# Shaping a Minibinder for Phenylalanyl-tRNA Synthetase Subunit Beta

The target was phenylalanyl-tRNA synthetase subunit beta from Flavobacteriales, possibly just one domain of it.

Target sequence: MDNYSKNISVLEKKLILLLNKLKENHLELNKMSIRINDYKQNELELKNKFIKIKNENNSLKIANNLLGNSESKIYTKRKINKIINEIDKCINSLSEIKEK

Starting minibinder: DDDEELREELAEILNAFQSLSQRIKQRKEDGDYDDDSIDEDKAELREIKVNLKIYIVRAFGGDDDGEDLEEEAEEVDDE

Structure prediction before any mutation:
Amino acid sequence: MDNYSKNISVLEKKLILLLNKLKENHLELNKMSIRINDYKQNELELKNKFIKIKNENNSLKIANNLLGNSESKIYTKRKINKIINEIDKCINSLSEIKEK
Amino acid sequence: DDDEELREELAEILNAFQSLSQRIKQRKEDGDYDDDSIDEDKAELREIKVNLKIYIVRAFGGDDDGEDLEEEAEEVDDE
């Protein structure tokens, strides 16, 4: 009979310890989940800012080449025609995607 | 003065093309590029192409396209 009381007390203490560990693990998982989500949002914002700055940089470089070098209208006209050809290639590429 | 306005217009058109090119790249990478979005992007590409052609007429006078000598030097062929 004394063994039953001791055994129940030991089991109860072990159960309480396991429940506390489960609670701690759950809280830690929630903290990590929140951190991961914050990192993902920051990464997305940085990617968007990088793309915008890269586009602005490229557009400024193209405009500077056309303005800074060009005494020759032929050079400028040739560059614009190349861009028109790139647009046509892009349109054809999009048409190929639809056929898949 | 007029030259500066033409330069700004070209930069605007090129900015639009760069932005559209990045959007097309992103949609290709996402892998769910539906037909309606493809048609929308193709229409925007055609609009940019028209704006570039209008720019050429305004900037270079269009009528001088009849000066064949320099185009004959590049007459390589493209049809």

Nothing was measured experimentally; all structures and binding effects are computational predictions.

## Edges and core of the binder's helices

The first variant combined glutamine 18 to aspartate, lysine 28 to isoleucine and phenylalanine 60 to leucine, and predicted affinity seemed intact. Asp18 only grazed the target's Asn55, Ile28 gave up a hydrogen bond to its Ser93, and Leu60 kept the ring's packing against its Lys73, Thr76 and Lys77. The starting design remained the best design so far.

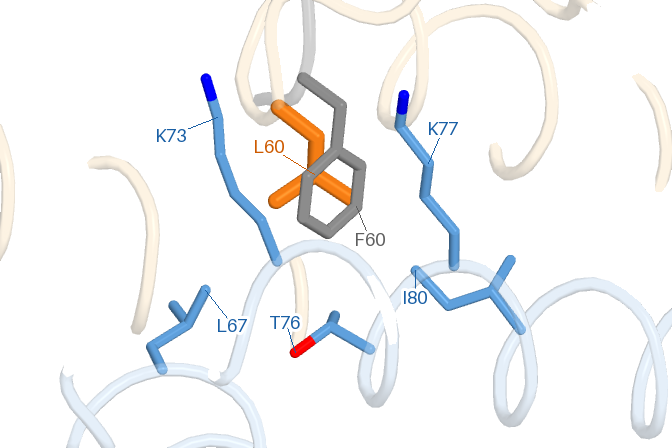
Phenylalanine 60 to leucine near the target's Lys73, Thr76 and Lys77, with the old binder overlaid on the new pose (old side chain gray, new orange, target blue). Each close-up shows one of several predicted models, with close polar atoms joined by dashes; the text counts only contacts that most of the models share.

After lysine 49 to methionine, modelled binding moved neither up nor down. This second-helix residue lost its salt bridge to the target's Asp88 but still lay against Ile84 and Ile87, suggesting that its greasy stem mattered more than its charge.

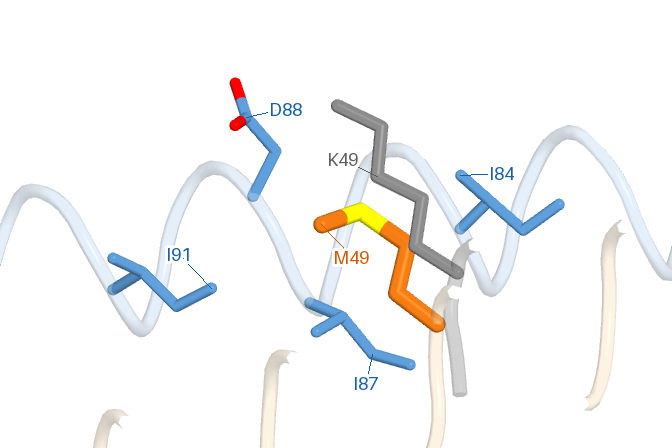
Lysine 49 to methionine beside the target's Ile84, Ile87 and Asp88.

With phenylalanine 17 to valine, predicted affinity was preserved. The first-helix ring had covered the target's Ile83 and Ile87, whereas valine scarcely reached Ile83. New packing between the binder's Arg46 and the target's Ile91 may have compensated.

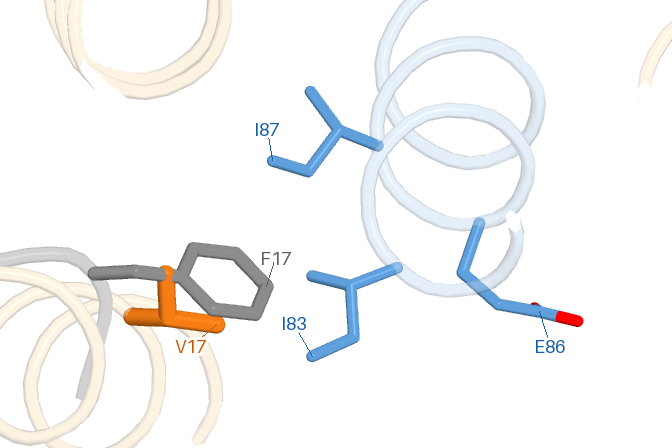
Phenylalanine 17 to valine facing the target's Ile83, Glu86 and Ile87.

Glutamine 22 to histidine computed as flat for binding. Glutamine had merely brushed the target's Ile51 and Asn55, so little was lost when histidine made no lasting contact.

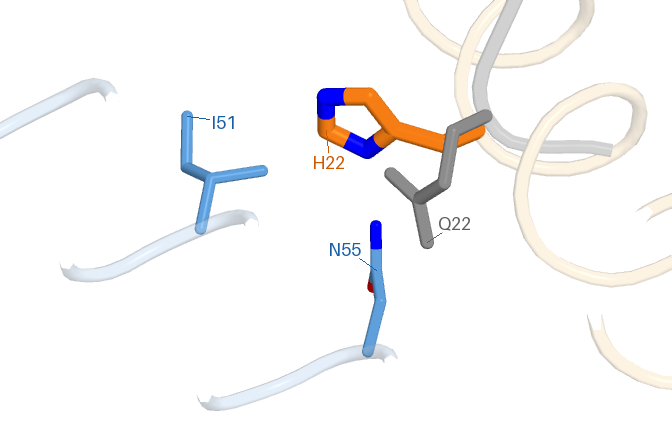
Glutamine 22 to histidine near the target's Ile51 and Asn55.

With glutamate 74 to aspartate, the binder was expected to bind just as before. Neither acid engaged the target steadily from this loop position.

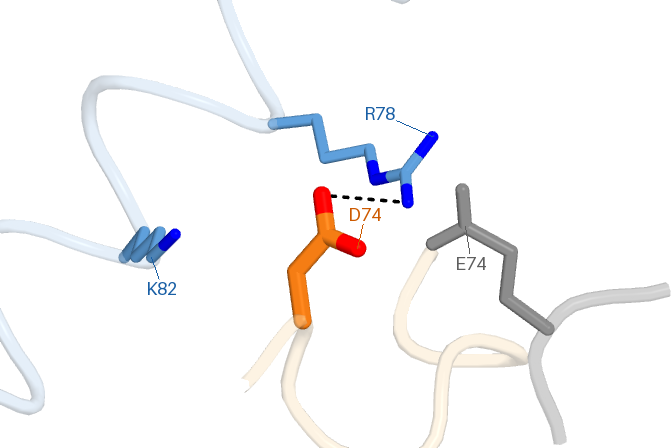
Glutamate 74 to aspartate near the target's Arg78 and Lys82, with the old binder overlaid on the new pose.

Lysine 28 to isoleucine, now alone, made the binder bind no differently in the model. Both residues rested on the target's Ile97, so lysine's hydrogen bond to Ser93 appeared dispensable. None of these mutations had yet been adopted.

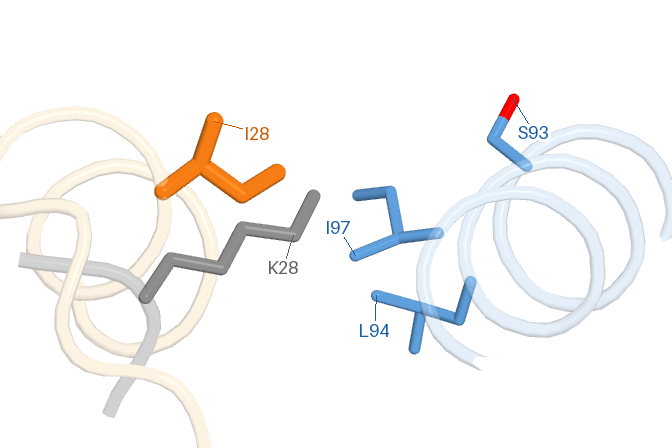
Lysine 28 to isoleucine beside the target's Ser93, Leu94 and Ile97.

## The start of the first helix and the loops

Alanine 11 to leucine seemed to enhance predicted affinity. Alanine had hardly reached the target's Ala63, but leucine spread across Ser59, Leu60 and Ala63, and the binder's Leu10, Leu14 and Gln18 gained packing too. The larger side chain probably filled a gap and seated the helix more closely. This became the best design so far.

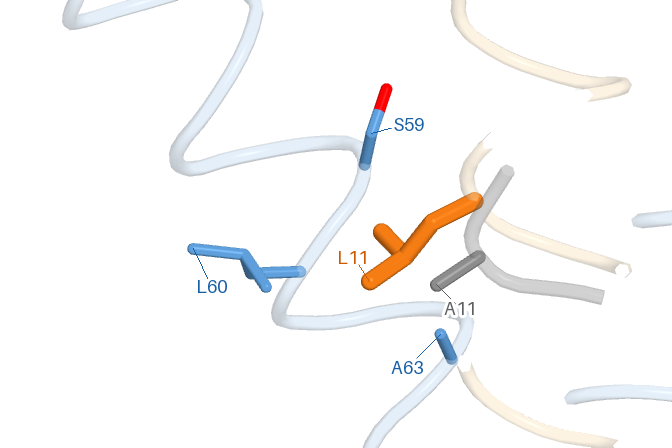
Alanine 11 to leucine against the target's Ser59, Leu60 and Ala63.

After leucine 6 to valine, modelled binding moved downward, and Leu6 stayed. Both residues only skimmed the target's Leu66, so direct contact did not explain the drop. Valine suits helices less well, which may have contributed, and the binder's Leu52 lost its hold on the target's Ile83.

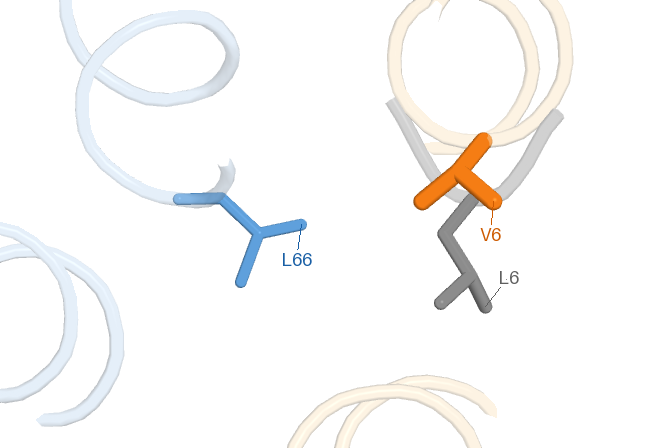
Leucine 6 to valine near the target's Leu66.

With glycine 62 to alanine, predicted affinity held steady. This loop residue stayed clear of the target either way, and glycine was retained.

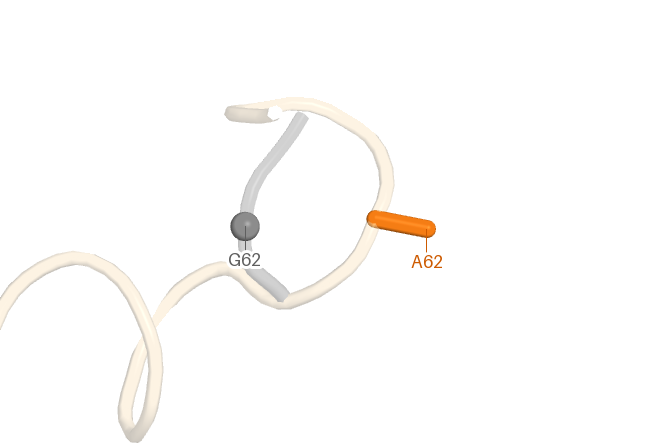
Glycine 62 to alanine, with no target residue close enough to draw.

Leucine 10 to methionine, leucine 11 to phenylalanine and tyrosine 33 to phenylalanine together computed as negative for binding and were dropped. Met10 newly reached the target's Leu66 and loop residue Phe33 its Ile97, but Phe11 lost its Ala63. A rigid ring might fit that spot less well than leucine, although no mutation was isolated.

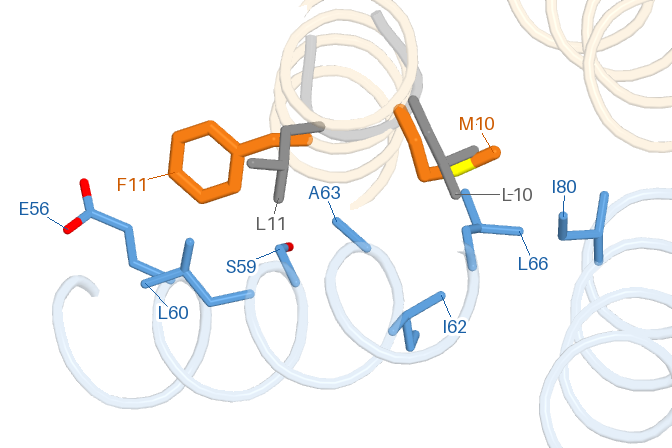
Leucine 10 to methionine and leucine 11 to phenylalanine beside the target's Ser59, Leu60, Ala63 and Leu66.

## Around the target's Ile87 and Asp88

With phenylalanine 17 to tyrosine, lysine 28 to isoleucine and lysine 49 to arginine, the binder was expected to bind more avidly. Tyr17 kept the ring on the target's Ile83 and Ile87 while adding a hydrogen bond to Glu86. Arg49 preserved lysine's packing and its salt bridge to the target's Asp88, and Ile28 behaved as before. The new hydrogen bond was a plausible contributor, but credit could not be divided. All three mutations entered the best design so far.

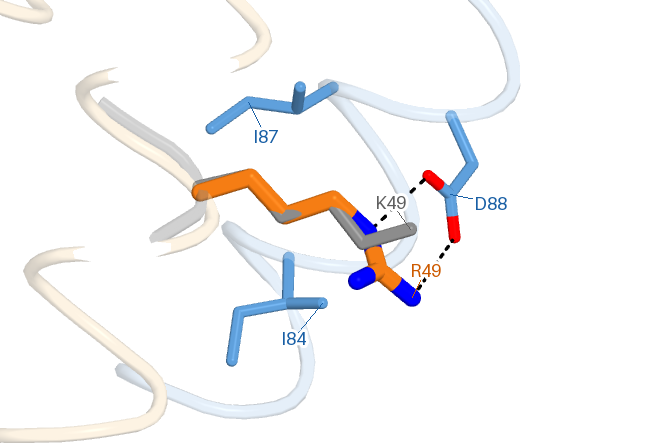
Lysine 49 to arginine beside the target's Ile84, Ile87 and Asp88.

Arginine 46 to proline, arginine 49 to tryptophan and aspartate 65 to serine made predicted binding far worse, and were rejected. No reliable pose emerged, so new contacts could not be read. Arg46 and Asp65 had only grazed the target, while Arg49 had paired with its Asp88. Proline may have disrupted the second helix, or tryptophan may have crowded the interface.

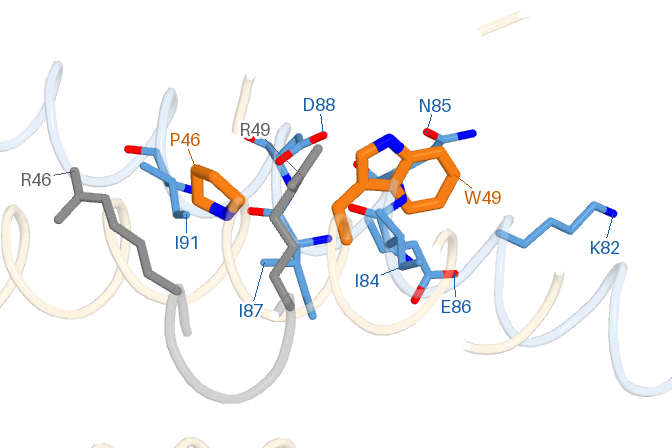
Arginine 46 to proline and arginine 49 to tryptophan, laid onto the earlier pose near the target's Ile84, Ile87, Asp88 and Ile91.

## The end of the second helix

Phenylalanine 60 to alanine seemed to diminish predicted affinity sharply. The ring had nestled among the target's Leu66, Lys73, Thr76 and Lys77, and alanine held none of them. Lysine's long hydrocarbon stem offers a packing surface, which a methyl group was presumably too short to use.

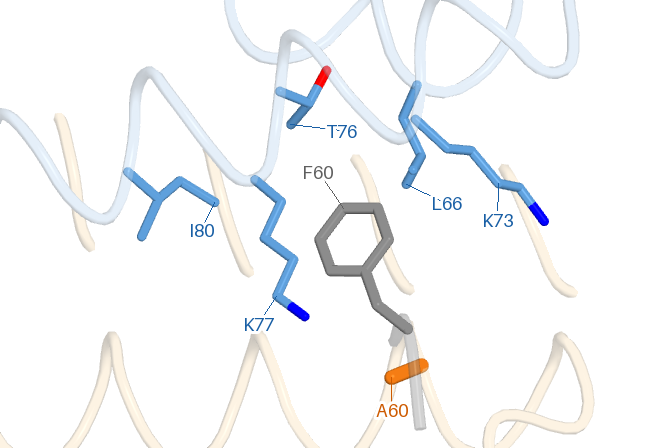
Phenylalanine 60 to alanine among the target's Leu66, Lys73, Thr76 and Lys77.

After phenylalanine 60 to leucine alone, modelled binding moved downward, though less than with alanine. Leucine kept the target's Lys73, Thr76 and Lys77 but missed Leu66. This swap had been tolerated in the first variant, perhaps because the starting design's ring did not yet reach that leucine. Phe60 stayed.

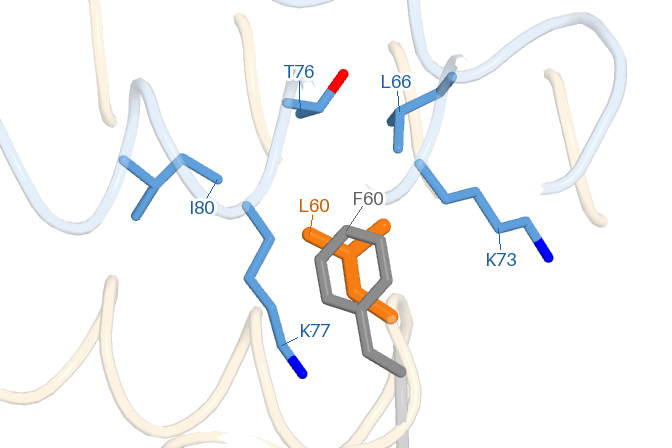
Phenylalanine 60 to leucine among the target's Leu66, Lys73, Thr76 and Lys77.

## Further along the first helix

With isoleucine 24 to threonine, predicted affinity was preserved. Threonine gave up close packing on the target's Cys90 and Leu94, but the binder's Ile28 picked up Leu94, possibly covering the loss. Ile24 was retained.

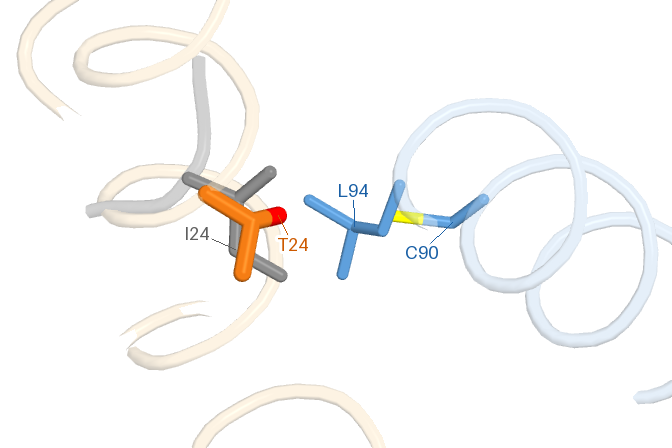
Isoleucine 24 to threonine near the target's Cys90 and Leu94.

Glutamine 18 to asparagine computed as positive for binding. The shorter amide still lay against the target's Asn55 and added a hydrogen bond to Ser59, apparently suiting the spacing of this polar patch. The variant became the best design so far.

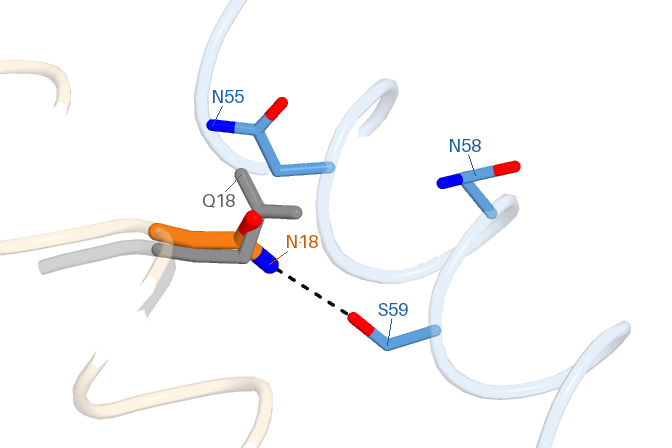
Glutamine 18 to asparagine beside the target's Asn55, Asn58 and Ser59.

## Around the target's Lys77 and Ile80

With leucine 6 to aspartate, isoleucine 56 to leucine and phenylalanine 60 to leucine, the binder was expected to bind less avidly. Asp6 remained marginal to the target's Leu66, Leu56 added its Lys77 to the existing Ile80 contact, and Leu60 lost its Thr76. Mutations at positions 6 and 60 had each been unfavorable alone, so either might have been responsible. The variant was set aside.

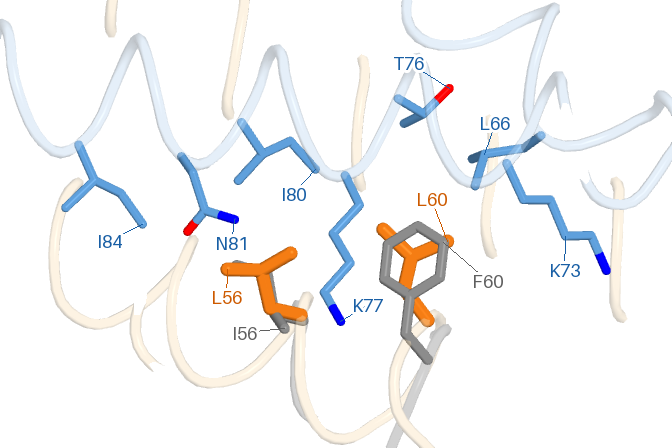
Isoleucine 56 to leucine and phenylalanine 60 to leucine near the target's Leu66, Thr76, Lys77 and Ile80.

Serine 37 to glycine, arginine 46 to lysine and isoleucine 56 to leucine made the binder bind no differently in the model. Position 37 stayed off the target, while Lys46 settled on its Ile91 and Leu56 again reached its Lys77. The extra packing brought no evident net benefit, and nothing was kept.

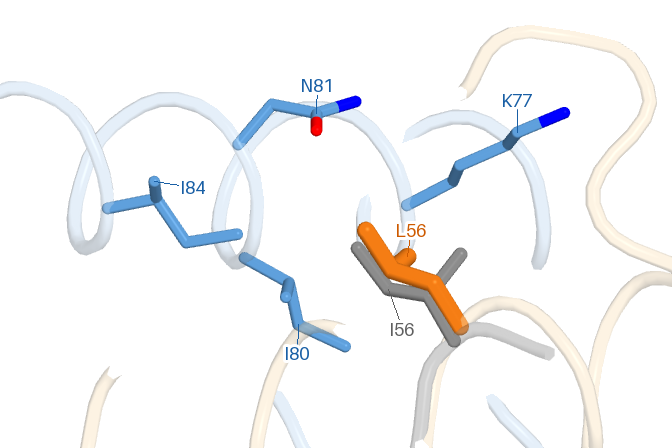
Isoleucine 56 to leucine beside the target's Lys77 and Ile80.

Isoleucine 56 to leucine alone seemed to leave predicted affinity intact. Both isomers packed against the target's Ile80, suggesting that either shape served. Ile56 remained.

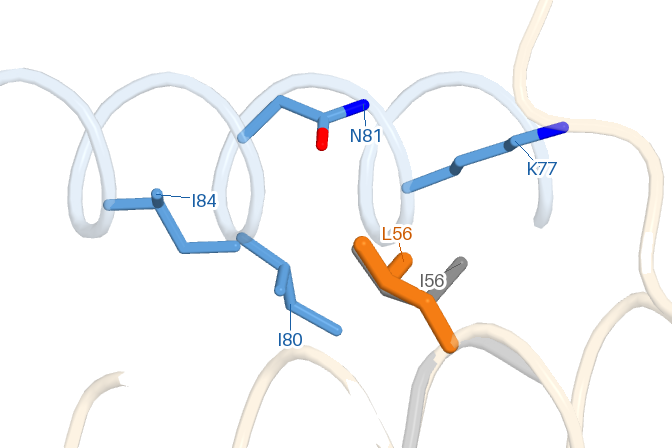
Isoleucine 56 to leucine near the target's Ile80 and Ile84.

## The complete interface

The best design overall carried Leu11, Tyr17, Asn18, Ile28 and Arg49. It was predicted to bind far better than the starting design, with a confidently modelled interface.

Final minibinder: DDDEELREELLEILNAYNSLSQRIKQRIEDGDYDDDSIDEDKAELREIRVNLKIYIVRAFGGDDDGEDLEEEAEEVDDE

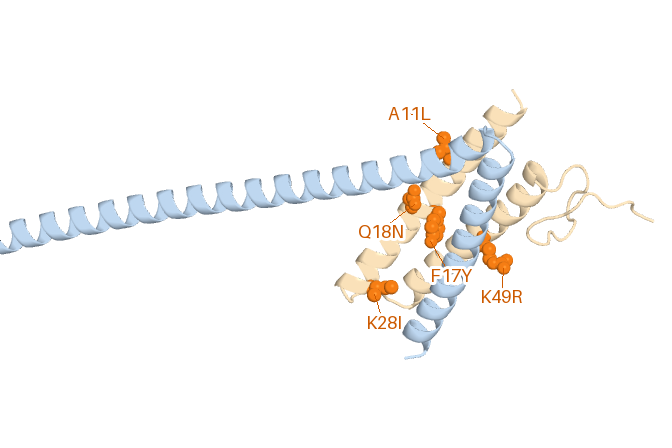
The final complex, with the target pale blue, the binder pale orange and the mutated side chains as orange spheres.

The predictions favored continuous hydrophobic cover of the target's helices. Binder residues Leu10, Tyr17, Ile24, Leu45, Ile48, Leu52, Tyr55 and Ile56 covered the stripe from the target's Ile80 to Leu94, although several were never varied. The clearest preferences were for leucine at binder position 11, against the target's Ser59, Leu60 and Ala63, and a large ring at position 60, against its Leu66, Lys73, Thr76 and Lys77.

Along the margins, the predictions favored a short amide at binder position 18 for the target's Ser59. Tyr17 facing the target's Glu86 and Arg49 facing its Asp88 were supported only as part of a group. Binder positions 22, 24, 28, 56, 62 and 74 tolerated the substitutions tried.

The predictions argued against shrinking the binder's Phe60 or replacing its Leu6 with valine. Less certainly, since these came in combinations, they discouraged a ring at position 11, proline within the second helix and tryptophan at position 49.